Mutating an antibody Fv against a Megamonas DUF1659 protein

The starting design is an antibody Fv that sits across strands, a loop and a helix of a DUF1659 domain-containing protein from Megamonas. All structures and binding effects here are predictions, not measurements.

Target: MAVKKNAECEIIIKVETGTTSTGKASYSSRSFGYINPSLAEDDILDIGQKIAGLQKYNLGSVNRQDTAEIAAE

Starting design: VH: EVQLVQSGAEVKKPGSSVKVSCKASGGNLKFDGISWVRQAPGQGLEWMGAIFSLFKSTNYAQKFQGRVTITADESTSTAYMELSSLRSEDTAVYYCARIALLGNFIDYWGQGTLVTVSS VL: NFMLTQPHSVSESPGKTVTISCTRSSGSIDSRELQWYQQRPGSAPTTVIYEGSERPSGVPDRFSGSIDSSSNSASLTISGLKTEDEADYYCQSDDQRRKVRIFGGGTKLTVL

In silico complex, binder last:
Amino acid sequence: MAVKKNAECEIIIKVETGTTSTGKASYSSRSFGYINPSLAEDDILDIGQKIAGLQKYNLGSVNRQDTAEIAAE
Amino acid sequence: EVQLVQSGAEVKKPGSSVKVSCKASGGNLKFDGISWVRQAPGQGLEWMGAIFSLFKSTNYAQKFQGRVTITADESTSTAYMELSSLRSEDTAVYYCARIALLGNFIDYWGQGTLVTVSS
Amino acid sequence: NFMLTQPHSVSESPGKTVTISCTRSSGSIDSRELQWYQQRPGSAPTTVIYEGSERPSGVPDRFSGSIDSSSNSASLTISGLKTEDEADYYCQSDDQRRKVRIFGGGTKLTVL
């Protein structure tokens, strides 16, 4: 049975920092490491929303990026 | 302004434990990380571990794994580092340092706590 | 884990420029994860460069940082040296994947 090894997780927050030439919102990404990779999506969203509250830009999305080695158990 | 104030110097015997406190004011331990770094007399800085309460993440340098415990009490804005099974080579100044969430770098250091381990 | 190697000591005269190197042993050096700290005798360290080249508020612009990808190294450059710059300097990088922080061995700067 295959398992994940050396799992890591980043939270990626996209925040609205400008406007495109057509008047639509443009976004910048901010990444935060040192995340416990075992956190559930509800926790990730809560963390991302709390981080967004510490800065002035409107929150566009909260994302997670996971990386792991896949190996035999 | 963030300020980190550490507990006072301690003299310990080999085999015992020490628990150093680090009280943060002007910051928020709910969001900010706290790193612990030590410096033996005449030596360089050595990272011991860190806690990020928001991320539910506590990490230790391999050298200290099993002997160090880092915790935080958000209600008192105080972080703690406990080092067990002390040896004479653990004689050092122990620093806490804040890792700002936005920026992910150490921006404030405590004044240091001298721990002397002697028989 | 990787190592960060610094010269043990450097010296230079007041008003001159000094550069302190920090070479990473394995993996590519990354400015996003590269800091420099100054420690004067008897004092706690203070941060003088973060993210490879950024200065915290209050740090004079005569302190600068740079990355050289070809030699896998970082440099701290101090121009217009003052006697107050005499201190130990440490580079530090981290591996967020492994959640560890690594300090260089430190460099003693003497201002003659």
């Amino acid at each position: 049975m295959a398992v994940k090894k050396n799992a890591e997780c980043e939270i990626i927050i996209k925040v609205e920092t400008g406007t495109t030439s057509t008047g639509k919102a443009s976004y910048s990404s901010r990444s935060f490491g040192y995340i416990n990779p075992s956190l559930a999506e509800d926790d990730i969203l809560d963390i991302g929303q709390k981080i967004a509250g510490l800065q002035k830009y409107n929150l566009g999305s909260v994302n997670r990026q996971d990386t792991a080695e896949i190996a035999a158990e | 302004e963030v300020q980190l104030v550490q507990s006072g110097a301690e003299v310990k015997k080999p085999g015992s434990s020490v628990k150093v406190s680090c009280k943060a004011s002007g910051g928020n331990l709910k969001f900010d990380g706290i790193s612990w770094v030590r410096q033996a007399p005449g030596q360089g800085l050595e990272w011991m571990g860190a806690i990020f309460s928001l991320f539910k993440s506590t990490n230790y340098a391999q050298k200290f794994q099993g002997r160090v415990t880092i915790t935080a009490d958000e209600s008192t804005s105080t972080a703690y580092m406990e080092l067990s099974s002390l040896r004479s080579e653990d004689t050092a100044v122990y620093y806490c340092a804040r890792i700002a969430l936005l920026g992910n770098f150490i921006d404030y250091w405590g004044q240091g706590t001298l721990v002397t381990v002697s028989s | 884990n990787f190592m960060l190697t610094q010269p043990h000591s450097v010296s230079e005269s007041p008003g001159k420029t000094v550069t302190i190197s920090c070479t990473r042993s394995s993996g590519s050096i990354d400015s996003r994860e590269l800091q420099w700290y100054q420690q004067r005798p008897g004092s706690a360290p203070t941060t003088v460069i973060y993210e490879g080249s950024e200065r915290p508020s209050g740090v004079p612009d005569r302190f600068s940082g740079s990355i050289d990808s070809s030699s896998n190294s970082a440099s701290l450059t101090i121009s217009g040296l003052k006697t107050e710059d005499e201190a130990d300097y440490y580079c530090q990088s981290d591996d967020q994947r492994r959640k560890v922080r690594i300090f260089g061995g430190g460099t003693k700067l003497t201002v003659l």

Numbering is sequential along each chain. Heavy CDR2 and light CDR3 meet around target Tyr34 and hydrogen-bond to the backbone of its loop. Hydrophobic heavy-chain residues cover target Phe32 and the helix residues Ile47, Ile51 and Leu54, while light Arg97 forms a salt bridge with target Glu8. Each step is compared with the parent, the best design so far.

Step 1 is heavy N104L, in CDR3, where the asparagine only grazes target Tyr34. Per the model, it probably boosts affinity, and it becomes the parent. The leucine rests against Tyr34, plausibly giving the ring a better nonpolar partner than an amide.

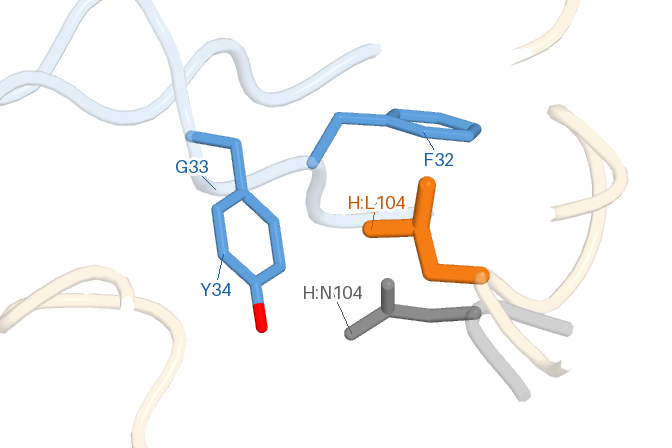
Heavy N104L beside target Phe32, Gly33 and Tyr34, with the old side chain gray, the new one orange and target residues blue. Throughout, dashed lines are the polar contacts of just the one model drawn; some don't hold up in repeat predictions, and the text doesn't count them.

Step 2 is heavy F52L+F55Y+L101W. Phe52 touches target Tyr34, and Leu101 touches target Ile51 and Leu54. Phe55 nestles among target Phe32, Tyr34, Ile35 and Ile47, its backbone bonded to Asn36. The predicted consequence is greatly weakened binding, so the parent stays. No reliable pose emerges, and the three effects cannot be separated.

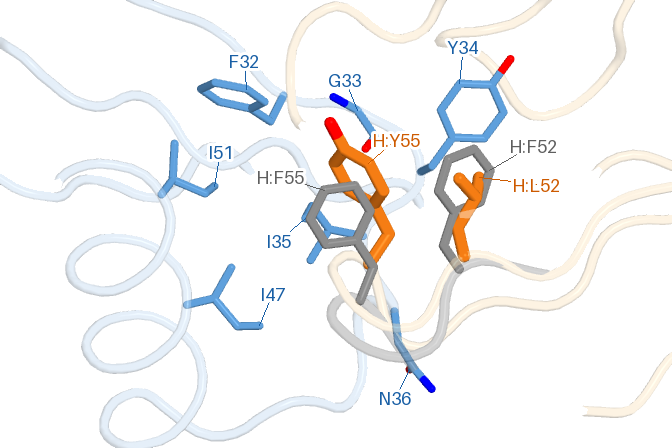
Heavy F55Y and F52L overlaid on the parent's pose, near target Phe32, Tyr34 and Ile47.

Step 3 tries heavy F55Y alone, in that same cluster. This variant falls far below the parent in predicted binding and cannot be placed with confidence. Tyrosine adds only a hydroxyl, so the site probably lacks either room or a polar partner for it.

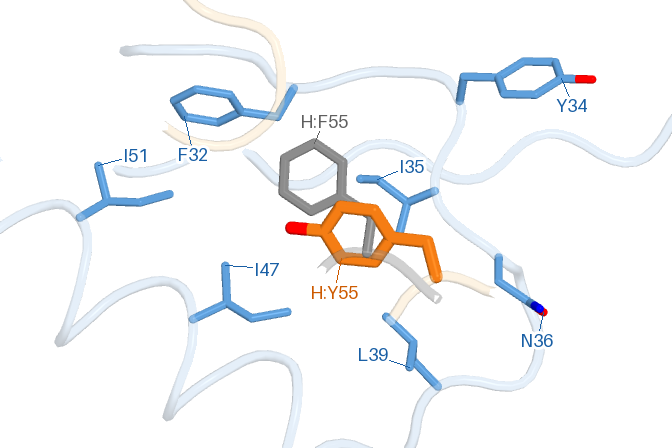
Heavy F55Y among target Phe32, Ile35, Ile47 and Ile51.

Step 4 pairs heavy F55I at that site with light R101N, whose arginine brushes target Tyr34. Following these mutations, the modelled complex is far less stable, with no dependable pose. Branched isoleucine may fill the ring's space poorly, though the light mutation could contribute.

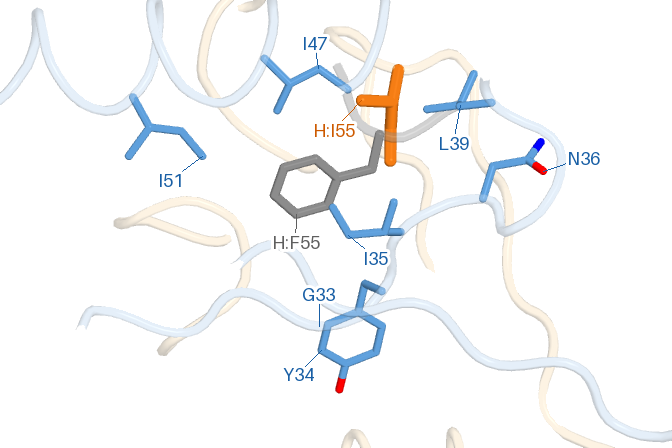
Heavy F55I overlaid on the parent's pose, near target Tyr34, Ile35 and Ile47.

Step 5 is light K99R. The lysine lies against target Tyr34 and hydrogen-bonds to the Ile35 backbone. The computed interaction gains considerable strength, and the mutation is kept. Arginine contacts target Tyr34 and Pro37, perhaps because its flat guanidinium covers more of the loop. Light Asp94, Val100 and Arg101 also gain contacts with Tyr34, although heavy Leu104 loses its own.

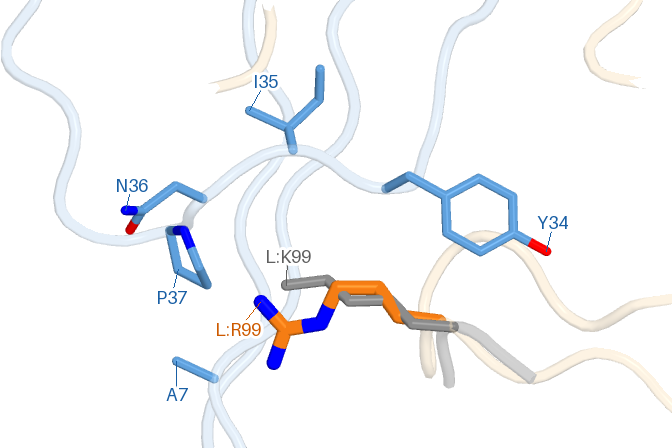
Light K99R beside target Tyr34, Ile35 and Pro37.

Step 6 is heavy F31M+L101I. Phe31 leans on target Lys50 and Leu54, and Leu101 on target Ile51. The pair is predicted to make a tighter binder, and both carry forward. Methionine keeps the same partners, while isoleucine shifts to target Leu54, joined there by heavy Leu102. Together they may fit the helix face better.

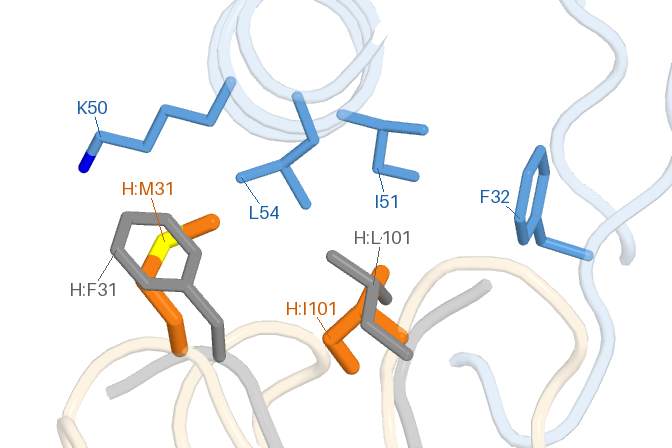
Heavy L101I and F31M near target Lys50, Ile51 and Leu54.

Step 7 combines heavy F52L with light D94N+R97K. Phe52 and Asp94 both touch target Tyr34, the aspartate with a hydrogen bond. Arg97 contacts target Glu8 and now ion-pairs with Glu10. Per the model, affinity probably drops sharply, and the pose is unresolved. Disturbing two partners of Tyr34 is a possible cause.

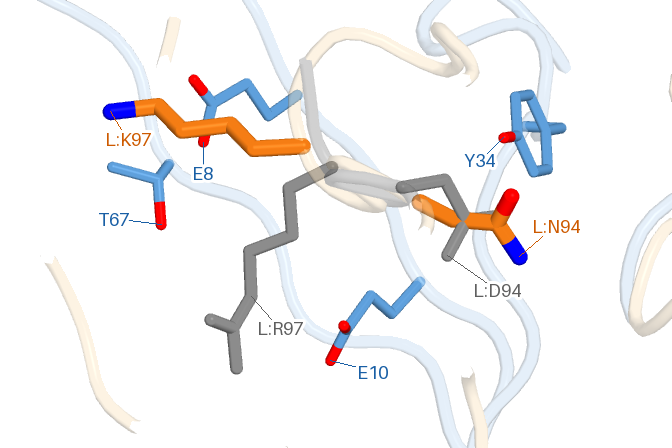
Light R97K and D94N overlaid on the parent's pose, near target Glu8, Glu10 and Tyr34.

Step 8 is heavy F52W, enlarging the ring that meets target Tyr34. The computed consequence is much weaker binding. Tryptophan still reaches Tyr34, but heavy Leu104 and light Asp94 stop packing there, and light Gln96 loses its backbone bond to it. The extra bulk seems to unsettle the neighbors.

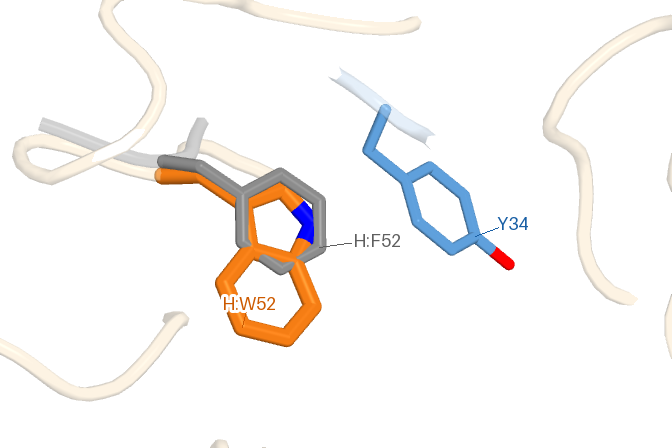
Heavy F52W beside target Tyr34.

Step 9 is heavy F55L, replacing the ring that lies among target Tyr34, Ile35, Ile47 and Ile51. This variant badly underperforms the parent in predicted binding, with no convincing pose. Hydrophobicity alone appears insufficient here, and the phenyl ring's size and flatness probably matter.

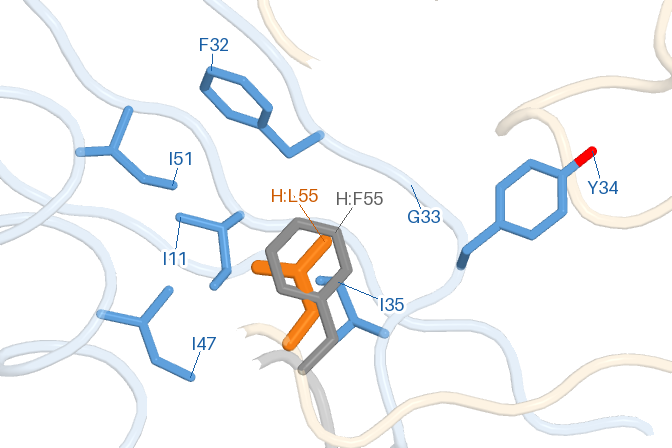
Heavy F55L among target Phe32, Ile35, Ile47 and Ile51.

Step 10 is heavy L102T, where leucine contacts target Phe32, Leu54 and Gln55. Following it, the modelled complex is about equally stable, so the parent stays. Threonine keeps target Leu54 and Gln55 but lets go of Phe32. New contacts from heavy Gly103 and light Arg32 to target Arg30 may compensate.

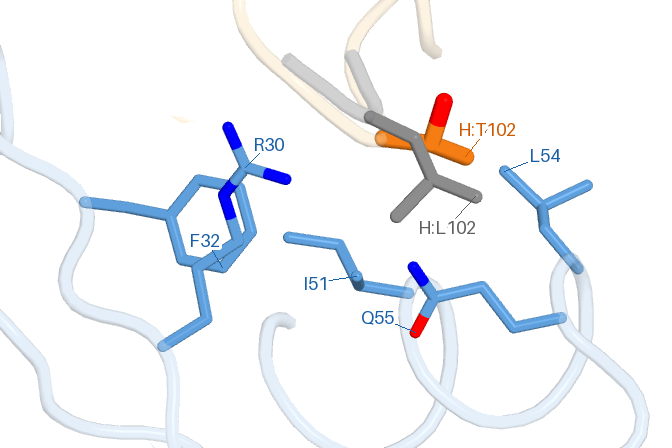
Heavy L102T near target Arg30, Phe32, Leu54 and Gln55.

Step 11 is light Q96D+R97K. Gln96 hydrogen-bonds to the backbone of target Gly33 and Tyr34, and Arg97 pairs with target Glu10. The predicted interaction loses strength against the parent. Aspartate makes no lasting contact, and lysine retains only target Glu8. A short, acidic side chain may struggle to reach the loop and be repelled by the nearby glutamates, though the lost salt bridge could also count.

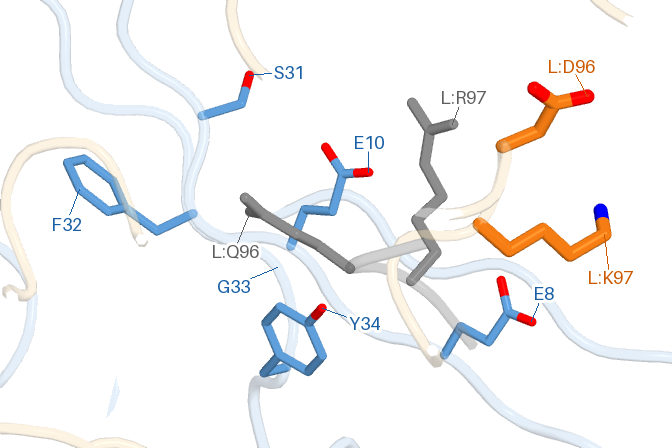
Light R97K and Q96D near target Glu8, Glu10, Gly33 and Tyr34.

Step 12 is heavy F52W+K56T+L104G. Phe52 touches target Tyr34, Lys56 meets target Asn36 and Leu39, and Leu104 covers target Phe32 and Tyr34. The set is expected to make a far looser binder, and its placement is uncertain. F52W is already costly alone, and glycine presumably removes further packing.

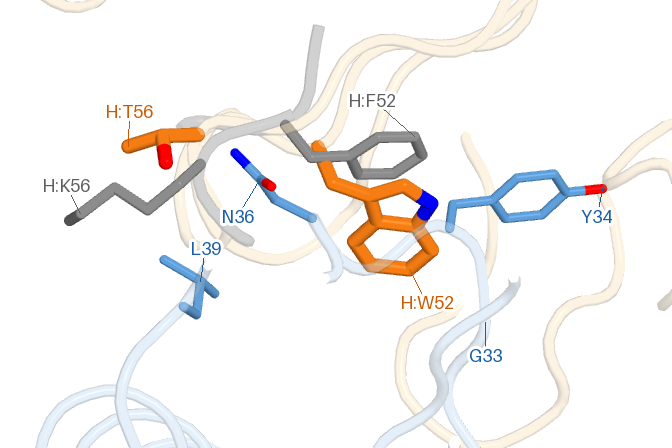
Heavy K56T and F52W near target Tyr34, Asn36 and Leu39.

Step 13 is light Q96R+R97K+R101M. Gln96 lies along target Gly33 and Tyr34, Arg97 meets target Glu8 and Glu10, and Arg101 hydrogen-bonds to target Tyr34. Per the model, the trio probably boosts affinity, and it becomes the parent. Arg96 keeps the loop packing and the backbone bond to Tyr34, Lys97 touches both glutamates without a salt bridge, and Met101 hardly reaches the target. Since R97K also appears in step 11, the difference likely lies at light 96 or 101, but the contacts do not clearly explain the gain.

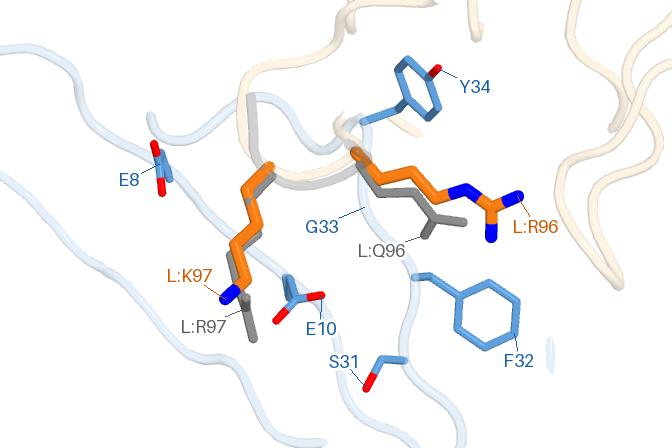
Light Q96R and R97K near target Glu8, Glu10, Gly33 and Tyr34.

Step 14 combines heavy L102Y with light D94F+R99M. Leu102 touches target Leu54, Asp94 hydrogen-bonds to target Tyr34, and Arg99 spans target Tyr34 and Pro37. The predicted consequence is severely weakened binding, without a trustworthy pose. Phenylalanine cannot supply the aspartate's hydrogen bond, and two added rings may crowd the interface.

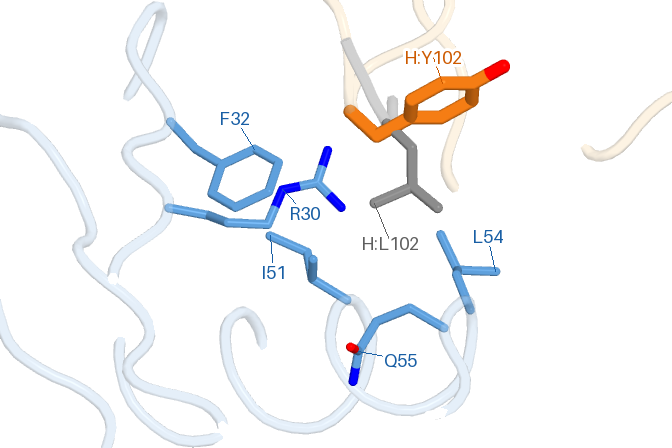
Heavy L102Y overlaid on the parent's pose, near target Phe32, Leu54 and Gln55.

Step 15 is light R96L+K97H+R99V. The arginines contact the target loop around Tyr34, and the lysine faces target Glu8 and Glu10. This variant trails far behind the parent in computed binding. Leucine disengages, histidine only skims Glu8, and valine touches Glu8 and Tyr34 but misses Pro37. Lost reach and positive charge are both plausible causes.

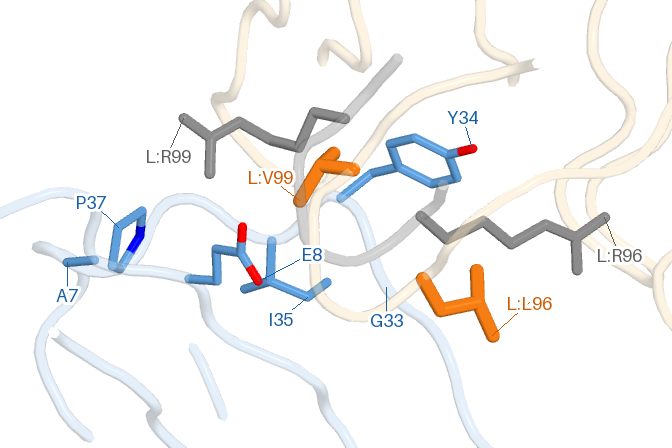
Light R99V and R96L near target Glu8, Gly33, Tyr34 and Pro37.

Step 16 pairs heavy K56W with light K97H. Lys56 rests on target Leu39 and bonds through its backbone to Asn36, while Lys97 meets the two target glutamates. Following these mutations, the modelled complex is much less stable. Tryptophan keeps the same contacts, and histidine hydrogen-bonds to Glu8 but leaves Glu10. That hardly explains so large a drop, though removing two positive charges might.

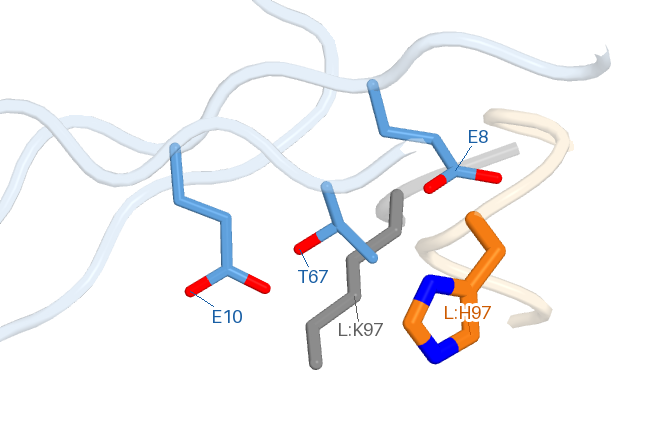
Light K97H near target Glu8, Glu10 and Thr67.

Step 17 is heavy F52H, again at the ring beside target Tyr34. The predicted interaction loses strength against the parent. Histidine still touches Tyr34, but heavy Phe55 and Ile101 lose contacts with the helix. Taken with F52W, this suggests the position needs both phenylalanine's size and its nonpolar face.

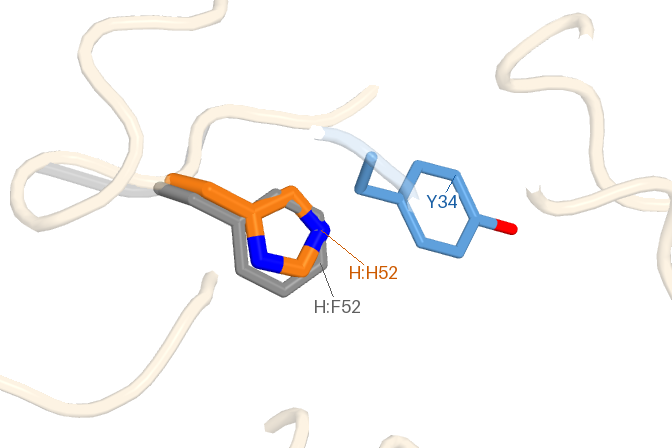
Heavy F52H beside target Tyr34.

The best design overall is the step 13 variant, carrying heavy F31M+L101I+N104L and light Q96R+R97K+K99R+R101M. It is predicted to bind far better than the start, with a confidently modelled interface.

Final design: VH: EVQLVQSGAEVKKPGSSVKVSCKASGGNLKMDGISWVRQAPGQGLEWMGAIFSLFKSTNYAQKFQGRVTITADESTSTAYMELSSLRSEDTAVYYCARIAILGLFIDYWGQGTLVTVSS VL: NFMLTQPHSVSESPGKTVTISCTRSSGSIDSRELQWYQQRPGSAPTTVIYEGSERPSGVPDRFSGSIDSSSNSASLTISGLKTEDEADYYCQSDDRKRRVMIFGGGTKLTVL

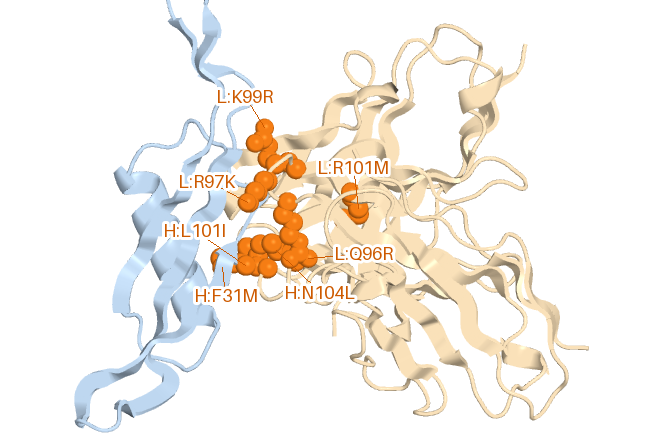
The whole final complex, target pale blue and binder pale orange, with side chains that differ from the start as orange spheres.

The predictions favor a binder that surrounds target Tyr34, hydrogen-bonds to its loop and covers the neighboring hydrophobic patch. They prefer phenylalanine at heavy 52 and 55 over every replacement tried, leucine over asparagine at heavy 104, and arginine over lysine at light 99. On the helix, heavy Met31 and Ile101 are favored as a pair, while heavy 102 accepts leucine or threonine.

With less certainty, because these positions only change in combinations, the predictions favor keeping light Asp94 and using long, basic side chains at light 96, light 97 and heavy 56. They argue against resizing or adding polarity to either phenylalanine, and against shortening or neutralizing the basic residues at light 96, 97 and 99.